Side-chain edits to a minibinder against a peptidase A2 domain-containing protein

Target, a peptidase A2 domain-containing protein or one domain of it: MAELSLTRARTIIRKTLTKGREEGFKPLSVVVLDTGGHVKAFEREDGASPGRFGIAQGKAYGAIMLGIGGRAQMARAEQQAYFFAAMNGVFGGKVVPVPGGVLVRDKRGTIIGAVGVTGDSSDNDVIAAVAGIEAVGLTPEE

Starting binder, 79 residues: GREEQDRIFLEAARTLMRFKEAADASGSPEGARLFDEVREANWLLVRAVSNPDTTEEEFQRRLRDFRRASRRFERWARQ

Predicted structure:
């Protein structure tokens, strides 16, 4: 079964956080979910609020459950707000449909997990996530 | 059209969540494998519904695959 190992998930998080520090981003919170939407790993930088876990988780959860990145989710939510609200209700209201939820695909194109990042602007959150995913040789889908 | 596809999308999402809960609760490797098939079929269906260039033939193929995976899961769950 194609899944992210704990070791790879921890490396993704470390490289995501390193990128954020290099760019001078605000403190980040980073979660990696498996294909079932369950948390594989999570780290919150010092200075990030504890409410950031739920935001990071919701970004990645939307990516996994819908199979599309947070940027595409945001576009859909803006275009079809009523439909998207109904769909989010089916998912327990857990989806946060903004940039910063990034699918992780292997070289064959298979979804093997998702990364959620929050702490700076949504676009900056994506920059950090993409760097972390690419650092382990995997393909991000924003 | 769009309203029917949206309705089918929501029903598929409800089915997916029900099956996920059952598979997780079972602790069964077979249940997990069958759920993986449903999830993968659902991902393809969602992408087909989301792409305006998707043909009716492609949409119906993805829907048929999702329903087939769903029936296999349901047969296992009834045992």
């Amino acid at each position: 079964m194609a899944e992210l190992s704990l070791t790879r998930a921890r490396t993704i998080i470390r490289k995501t956080l390193t990128k954020g520090r290099e760019e001078g981003f605000k403190p980040l919170s980073v979660v990696v979910l498996d294909t079932g939407g369950h948390v594989k790993a999570f780290e919150r930088e010092d200075g990030a609020s504890p409410g950031r876990f739920g935001i990071a988780q919701g970004k990645a959860y939307g990516a996994i459950m819908l199979g599309i990145g947070g940027r595409a989710q945001m576009a859909r939510a803006e275009q079809q707000a009523y439909f998207f609200a109904a769909m989010n209700g089916v998912f327990g209201g857990k989806v946060v449909p903004v940039p910063g939820g990034v699918l992780v695909r292997d070289k064959r194109g298979t979804i093997i997990g998702a990364v959620g990042v929050t702490g700076d602007s949504s676009d900056n959150d994506v920059i950090a996530a993409v760097a972390g995913i690419e650092a382990v040789g995997l393909t991000p889908e924003e | 059209g769009r309203e029917e596809q949206d309705r089918i999308f929501l029903e598929a999402a409800r089915t997916l969540m029900r099956f996920k809960e059952a598979a997780d609760a079972s602790g069964s490797p077979e249940g997990a494998r069958l759920f993986d098939e449903v999830r993968e079929a659902n991902w393809l269906l969602v992408r087909a519904v989301s792409n305006p260039d998707t043909t009716e033939e492609e949409f119906q193929r993805r829907l048929r695959d999702f329903r087939r995976a769903s029936r296999r899961f349901e047969r296992w769950a009834r045992q």

The target site combined a largely nonpolar helical surface (I64, M65, L66, F83, A86, M87, V90, F91) with polar R76 and Q80 and a loop bearing T35, G36 and H38. The binder met it with helices 1 and 2. All structures and binding outcomes here were computed, not measured. Each round edited the baseline, the best binder so far, and edits were carried forward only when predicted binding improved.

Round 1 made F9->W in helix 1, where phenylalanine lay against target L66, F83 and M87. Swapped into the baseline, the edit boosted predicted binding and was kept. Tryptophan held those contacts and added target R76, while binder M17 reached target V90. The larger ring probably covered this patch more fully.

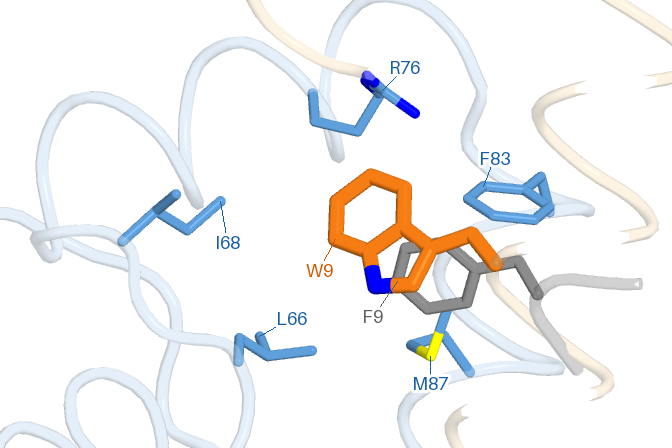
F9->W, with the old side chain gray, the new one orange, and target L66, I68, R76, F83 and M87 blue. These views use one predicted model apiece and draw its polar contacts as dashes; the description keeps to bonds found in a majority of the models.

Round 2 made R14->A, shortening a helix 1 residue that rested on target V90. This binder was predicted to be comparable to the baseline. Alanine only grazed V90, suggesting that the arginine contact contributed little.

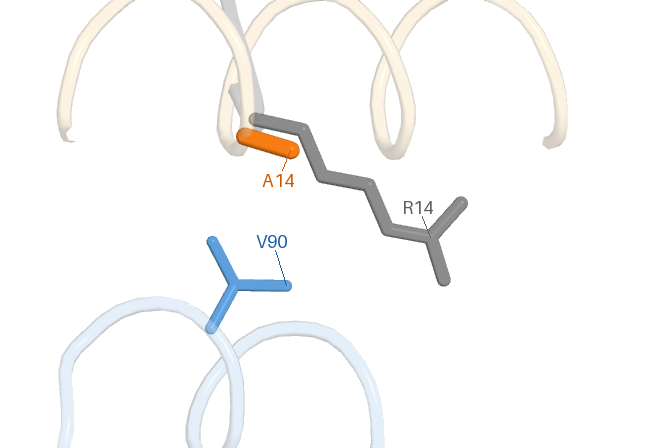
R14->A beside target V90.

Round 3 tested K20->N in helix 1. Lysine hydrogen-bonded to the target G36 backbone and lay against G36 and M65. The edit was predicted to give a looser binder. Asparagine made no lasting contact, probably being too short to reach the loop.

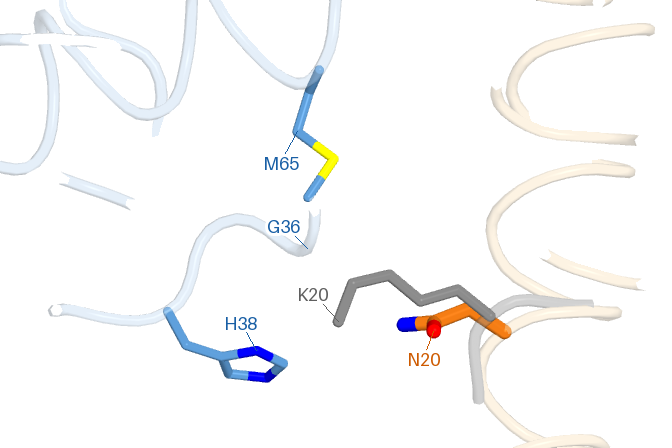
K20->N near target G36, H38 and M65.

Round 4 combined L10->W, K20->N and N42->Y. Binder L10 in helix 1 touched target A86 and M87, K20 engaged G36 and M65, and N42 in helix 2 grazed M65. Together the edits seemed to hurt modelled binding. W10 added target V90 and Y42 hydrogen-bonded to the M65 backbone, but N20 again lost contact. Since K20->N was unfavorable alone, it may have accounted for the decline.

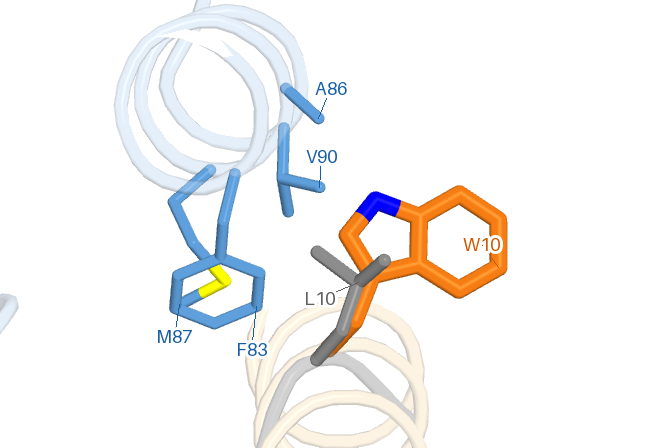
L10->W against target F83, A86, M87 and V90.

Round 5 made R2->E, L10->Q and V46->W. Binder R2 hydrogen-bonded to target Q80 near the like-charged R76, L10 touched A86 and M87, and V46 in helix 2 brushed L66 and I68. Introduced into the baseline, the edits severely impaired predicted binding. The complex could not be modelled reliably, so contacts offered no explanation. A polar group on a nonpolar patch and crowding at position 46 were both possibilities.

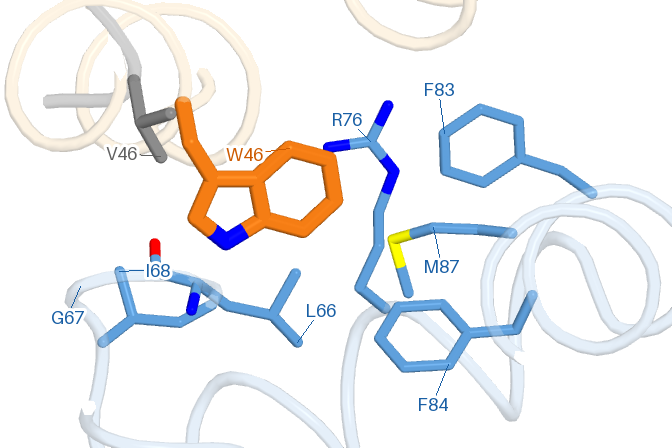
V46->W among target L66, G67, I68, R76, F83, F84 and M87.

Round 6 placed L10->F where leucine touched target A86 and M87. The resulting binder matched the baseline in predicted strength. Phenylalanine also reached target F83 and V90, but leucine apparently already supplied the useful nonpolar contact.

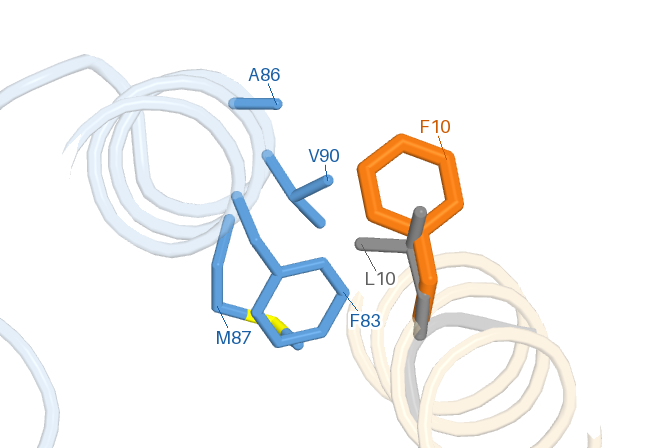
L10->F against target F83, A86, M87 and V90.

Round 7 made W43->I in helix 2. Tryptophan lay against target T35, G67 and I111 and hydrogen-bonded to the I64 backbone. The edit was expected to loosen binding. Isoleucine retained only G67, and contacts elsewhere were both gained and lost. The likely cost was losing the broad indole ring and its hydrogen-bond donor.

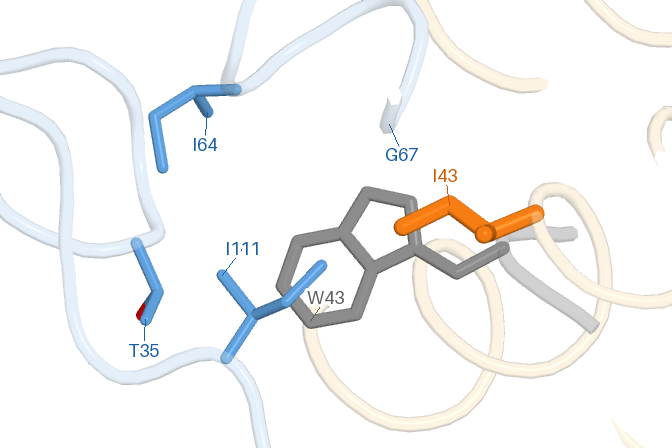
W43->I with target T35, I64, G67 and I111.

Round 8 tested S50->N in helix 2, where serine scarcely reached target R76. The edit seemed to help modelled binding and joined the baseline. Asparagine hydrogen-bonded to R76, and binder W43 settled against target I64. The longer side chain probably brought an acceptor oxygen within easier reach of the arginine.

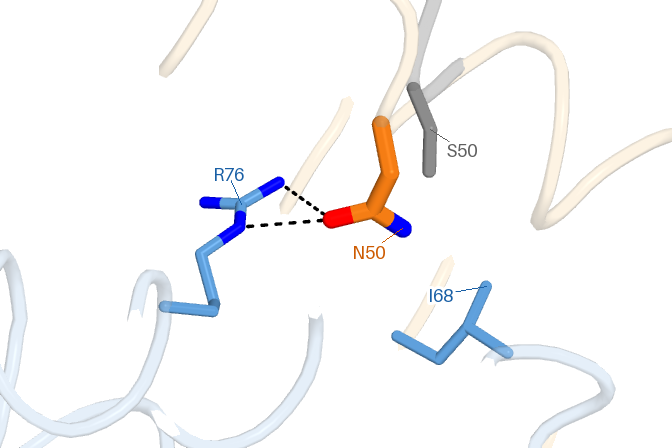
S50->N near target I68 and R76.

Round 9 made W9->P, replacing a ring that now contacted target L66, I68, R76, F83 and M87. In the baseline, this change sharply reduced predicted binding. Proline touched only F83. Besides vacating the patch, it may have distorted helix 1, since proline lacks a backbone amide hydrogen.

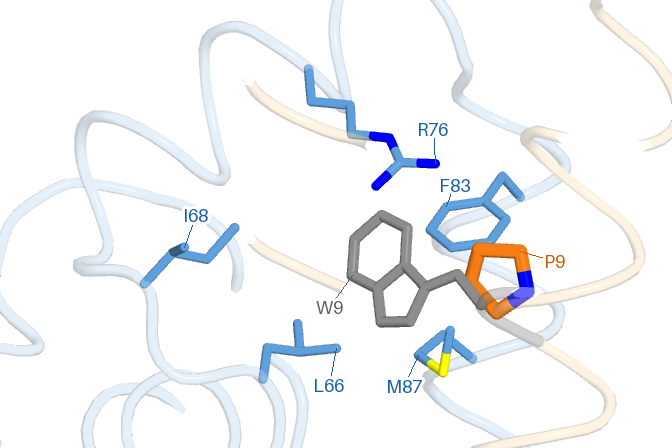
W9->P with target L66, I68, R76, F83 and M87.

Round 10 tried W9->L against the same target patch. This binder was predicted to be weaker than the baseline. Leucine also touched only target F83. Because leucine suits helices and is nonpolar, the loss suggested that this position needed the size of the ring as well.

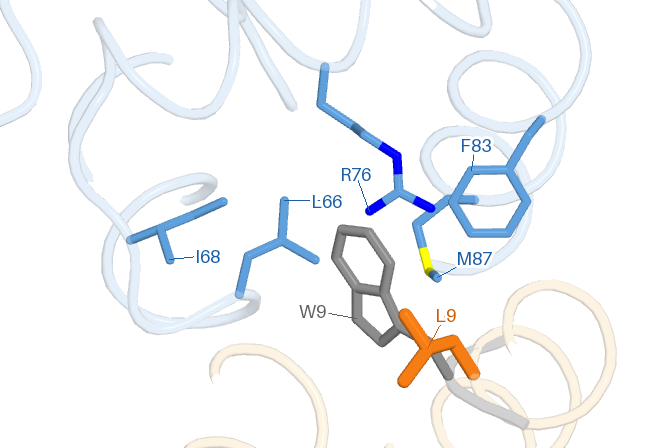
W9->L with target L66, I68, R76, F83 and M87.

Round 11 made D6->N in helix 1. Aspartate formed a salt bridge with target R76, hydrogen-bonded to Q80 and rested on F83. Predicted binding became neither tighter nor looser. Asparagine hydrogen-bonded to both R76 and Q80 and retained F83, so a neutral polar partner appeared sufficient.

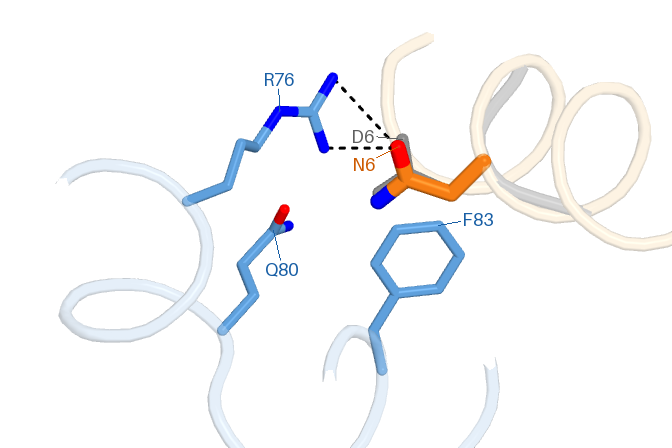
D6->N beside target R76, Q80 and F83.

Round 12 tested A13->T in helix 1, where alanine sat against target M87 and F91. The edit seemed not to matter for modelled binding. Threonine added target V90, suggesting room for a slightly larger residue but no net benefit.

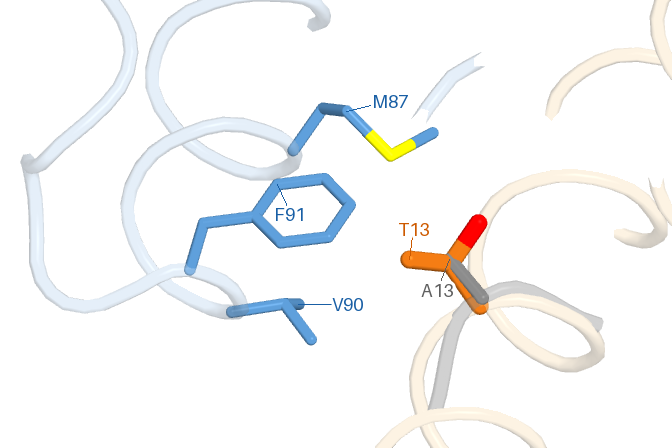
A13->T against target M87, V90 and F91.

Round 13 combined D36->S, R39->H and R47->K in helix 2. Binder D36 touched target M1, R39 lay against and hydrogen-bonded to target T35, and R47 sat near the like-charged target R105. Swapped in together, the edits boosted predicted binding, and all were kept. S36 retained M1, H39 hydrogen-bonded to the target T35 and I64 backbones and touched M65, and K47 had no persistent contact. The bridging histidine or reduced charge repulsion could have helped, but no edit was tested alone.

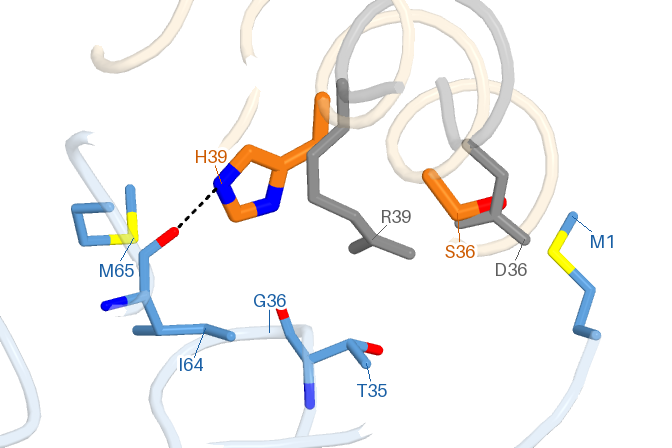
R39->H and D36->S with target M1, T35, G36, I64 and M65.

Round 14 made W9->A, removing the ring from target L66, R76, F83 and M87. The edit was predicted to give a far looser binder. Alanine merely brushed M87, and binder M17, S36 and W43 also lost contacts. Tryptophan therefore probably helped seat the wider interface.

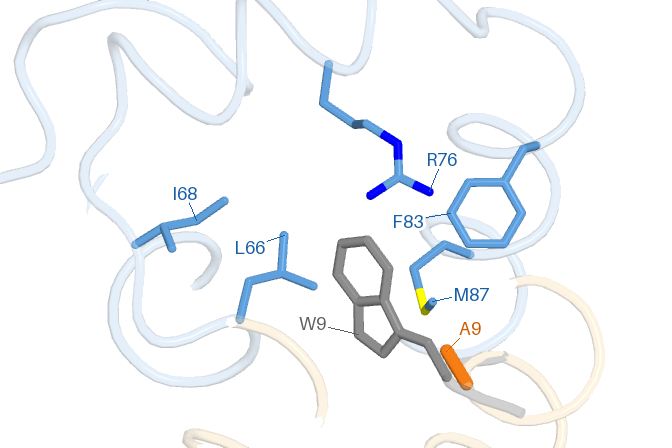
W9->A with target L66, I68, R76, F83 and M87.

Round 15 combined D6->K, L10->F and E37->S. Binder D6 engaged target R76, Q80 and F83, L10 touched A86 and M87, and E37 in helix 2 had no regular target partner. The set seemed to hurt modelled binding badly. K6 touched Q80 and F83 without the salt bridge or hydrogen bond, F10 added target V90, and S37 stayed unengaged. Since L10->F had been neutral earlier, a positive charge near R76 was the likeliest cause, though it was not isolated.

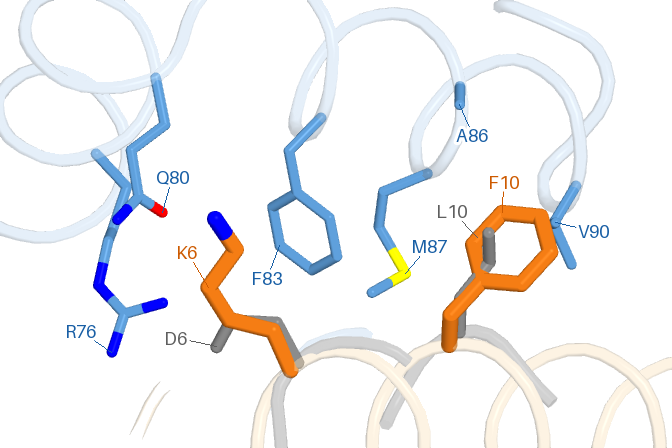
L10->F and D6->K with target R76, Q80, F83, A86, M87 and V90.

Round 16 made D6->H, K20->Y and S36->T. Binder D6 engaged target R76, Q80 and F83, K20 hydrogen-bonded to target G36 and H38 while touching M65, and S36 met target M1. Placed in the baseline, the edits greatly impaired predicted binding. No dependable bound arrangement emerged, leaving the cause unresolved. Rings at positions 6 and 20 may have disrupted both polar sites at once.

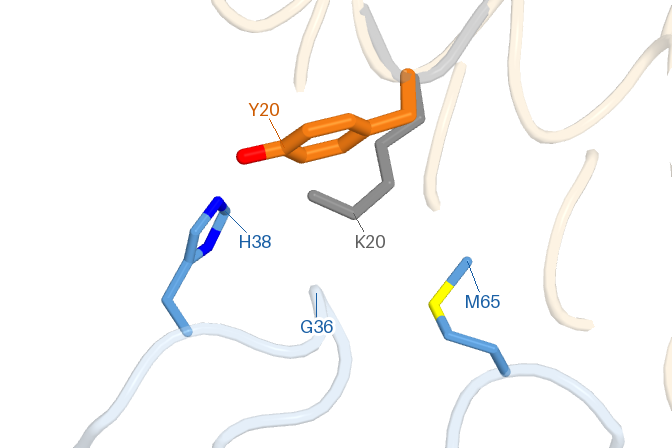
K20->Y, overlaid on the earlier design's pose, near target G36, H38 and M65.

Round 17 tested E37->W at a position without steady target contact. This binder was computed to be comparable to the baseline. Tryptophan found no partner either, presumably because the position lay outside the interface.

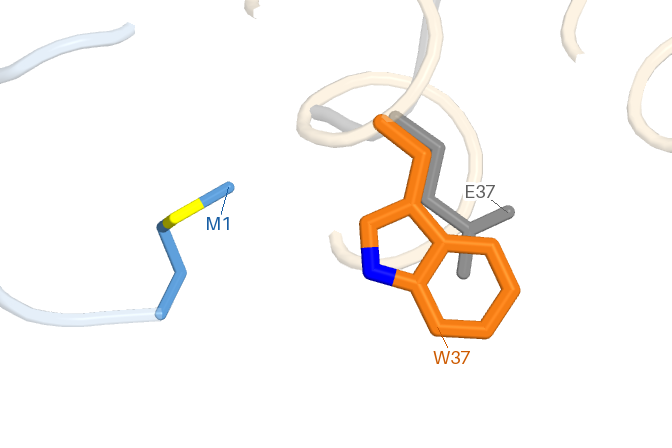
E37->W with target M1.

Round 18 combined K20->N, D24->H and R33->I. Binder K20 engaged target G36, H38 and M65, D24 in helix 1 grazed H38, and R33 in helix 2 had no lasting contact. The edits were expected to make binding far looser. N20 only brushed M65, H24 and I33 were unengaged, and binder W43 no longer rested against target I64. Losing lysine probably contributed, although the contacts did not clearly explain why the drop exceeded that in round 3.

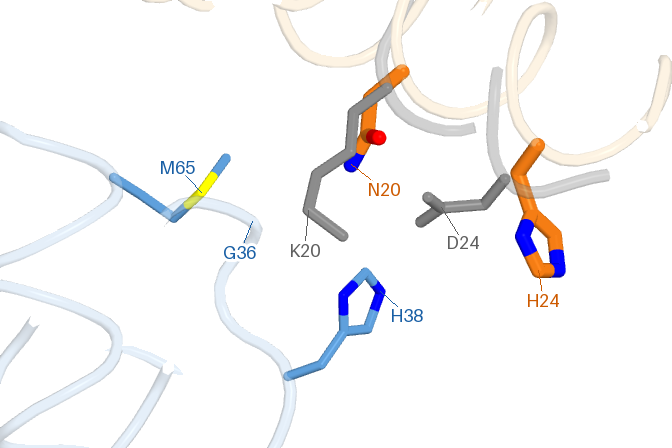
K20->N and D24->H near target G36, H38 and M65.

The best design came from round 13 and carried F9->W, D36->S, R39->H, R47->K and S50->N. It was predicted to bind far better than the start, with a confidently modelled interface.

Final binder: GREEQDRIWLEAARTLMRFKEAADASGSPEGARLFSEVHEANWLLVKAVNNPDTTEEEFQRRLRDFRRASRRFERWARQ

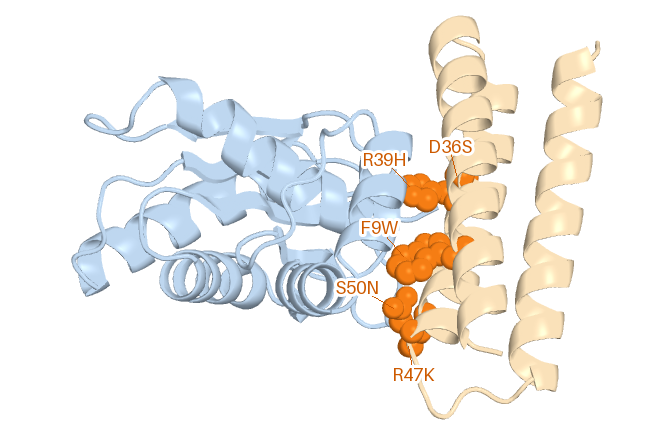
The final complex, with the target pale blue, the binder pale orange, and side chains differing from the start as orange spheres.

Overall, the predictions favored tryptophan at two binder positions: 9, over target L66, R76, F83 and M87, and 43, against target T35, I64, G67 and I111. Around them they favored polar side chains with enough reach, namely lysine at 20 for target G36 and H38, and asparagine at 50 and aspartate or asparagine at 6 for target R76. Histidine at 39 was favored in company with serine at 36 and lysine at 47. Position 10 accepted leucine or phenylalanine, position 13 accepted alanine or threonine, and single edits at 14 and 37 mattered little. The predictions argued against smaller residues at 9, 20 and 43, especially alanine or proline at 9, and, less certainly, against a positive charge at 6.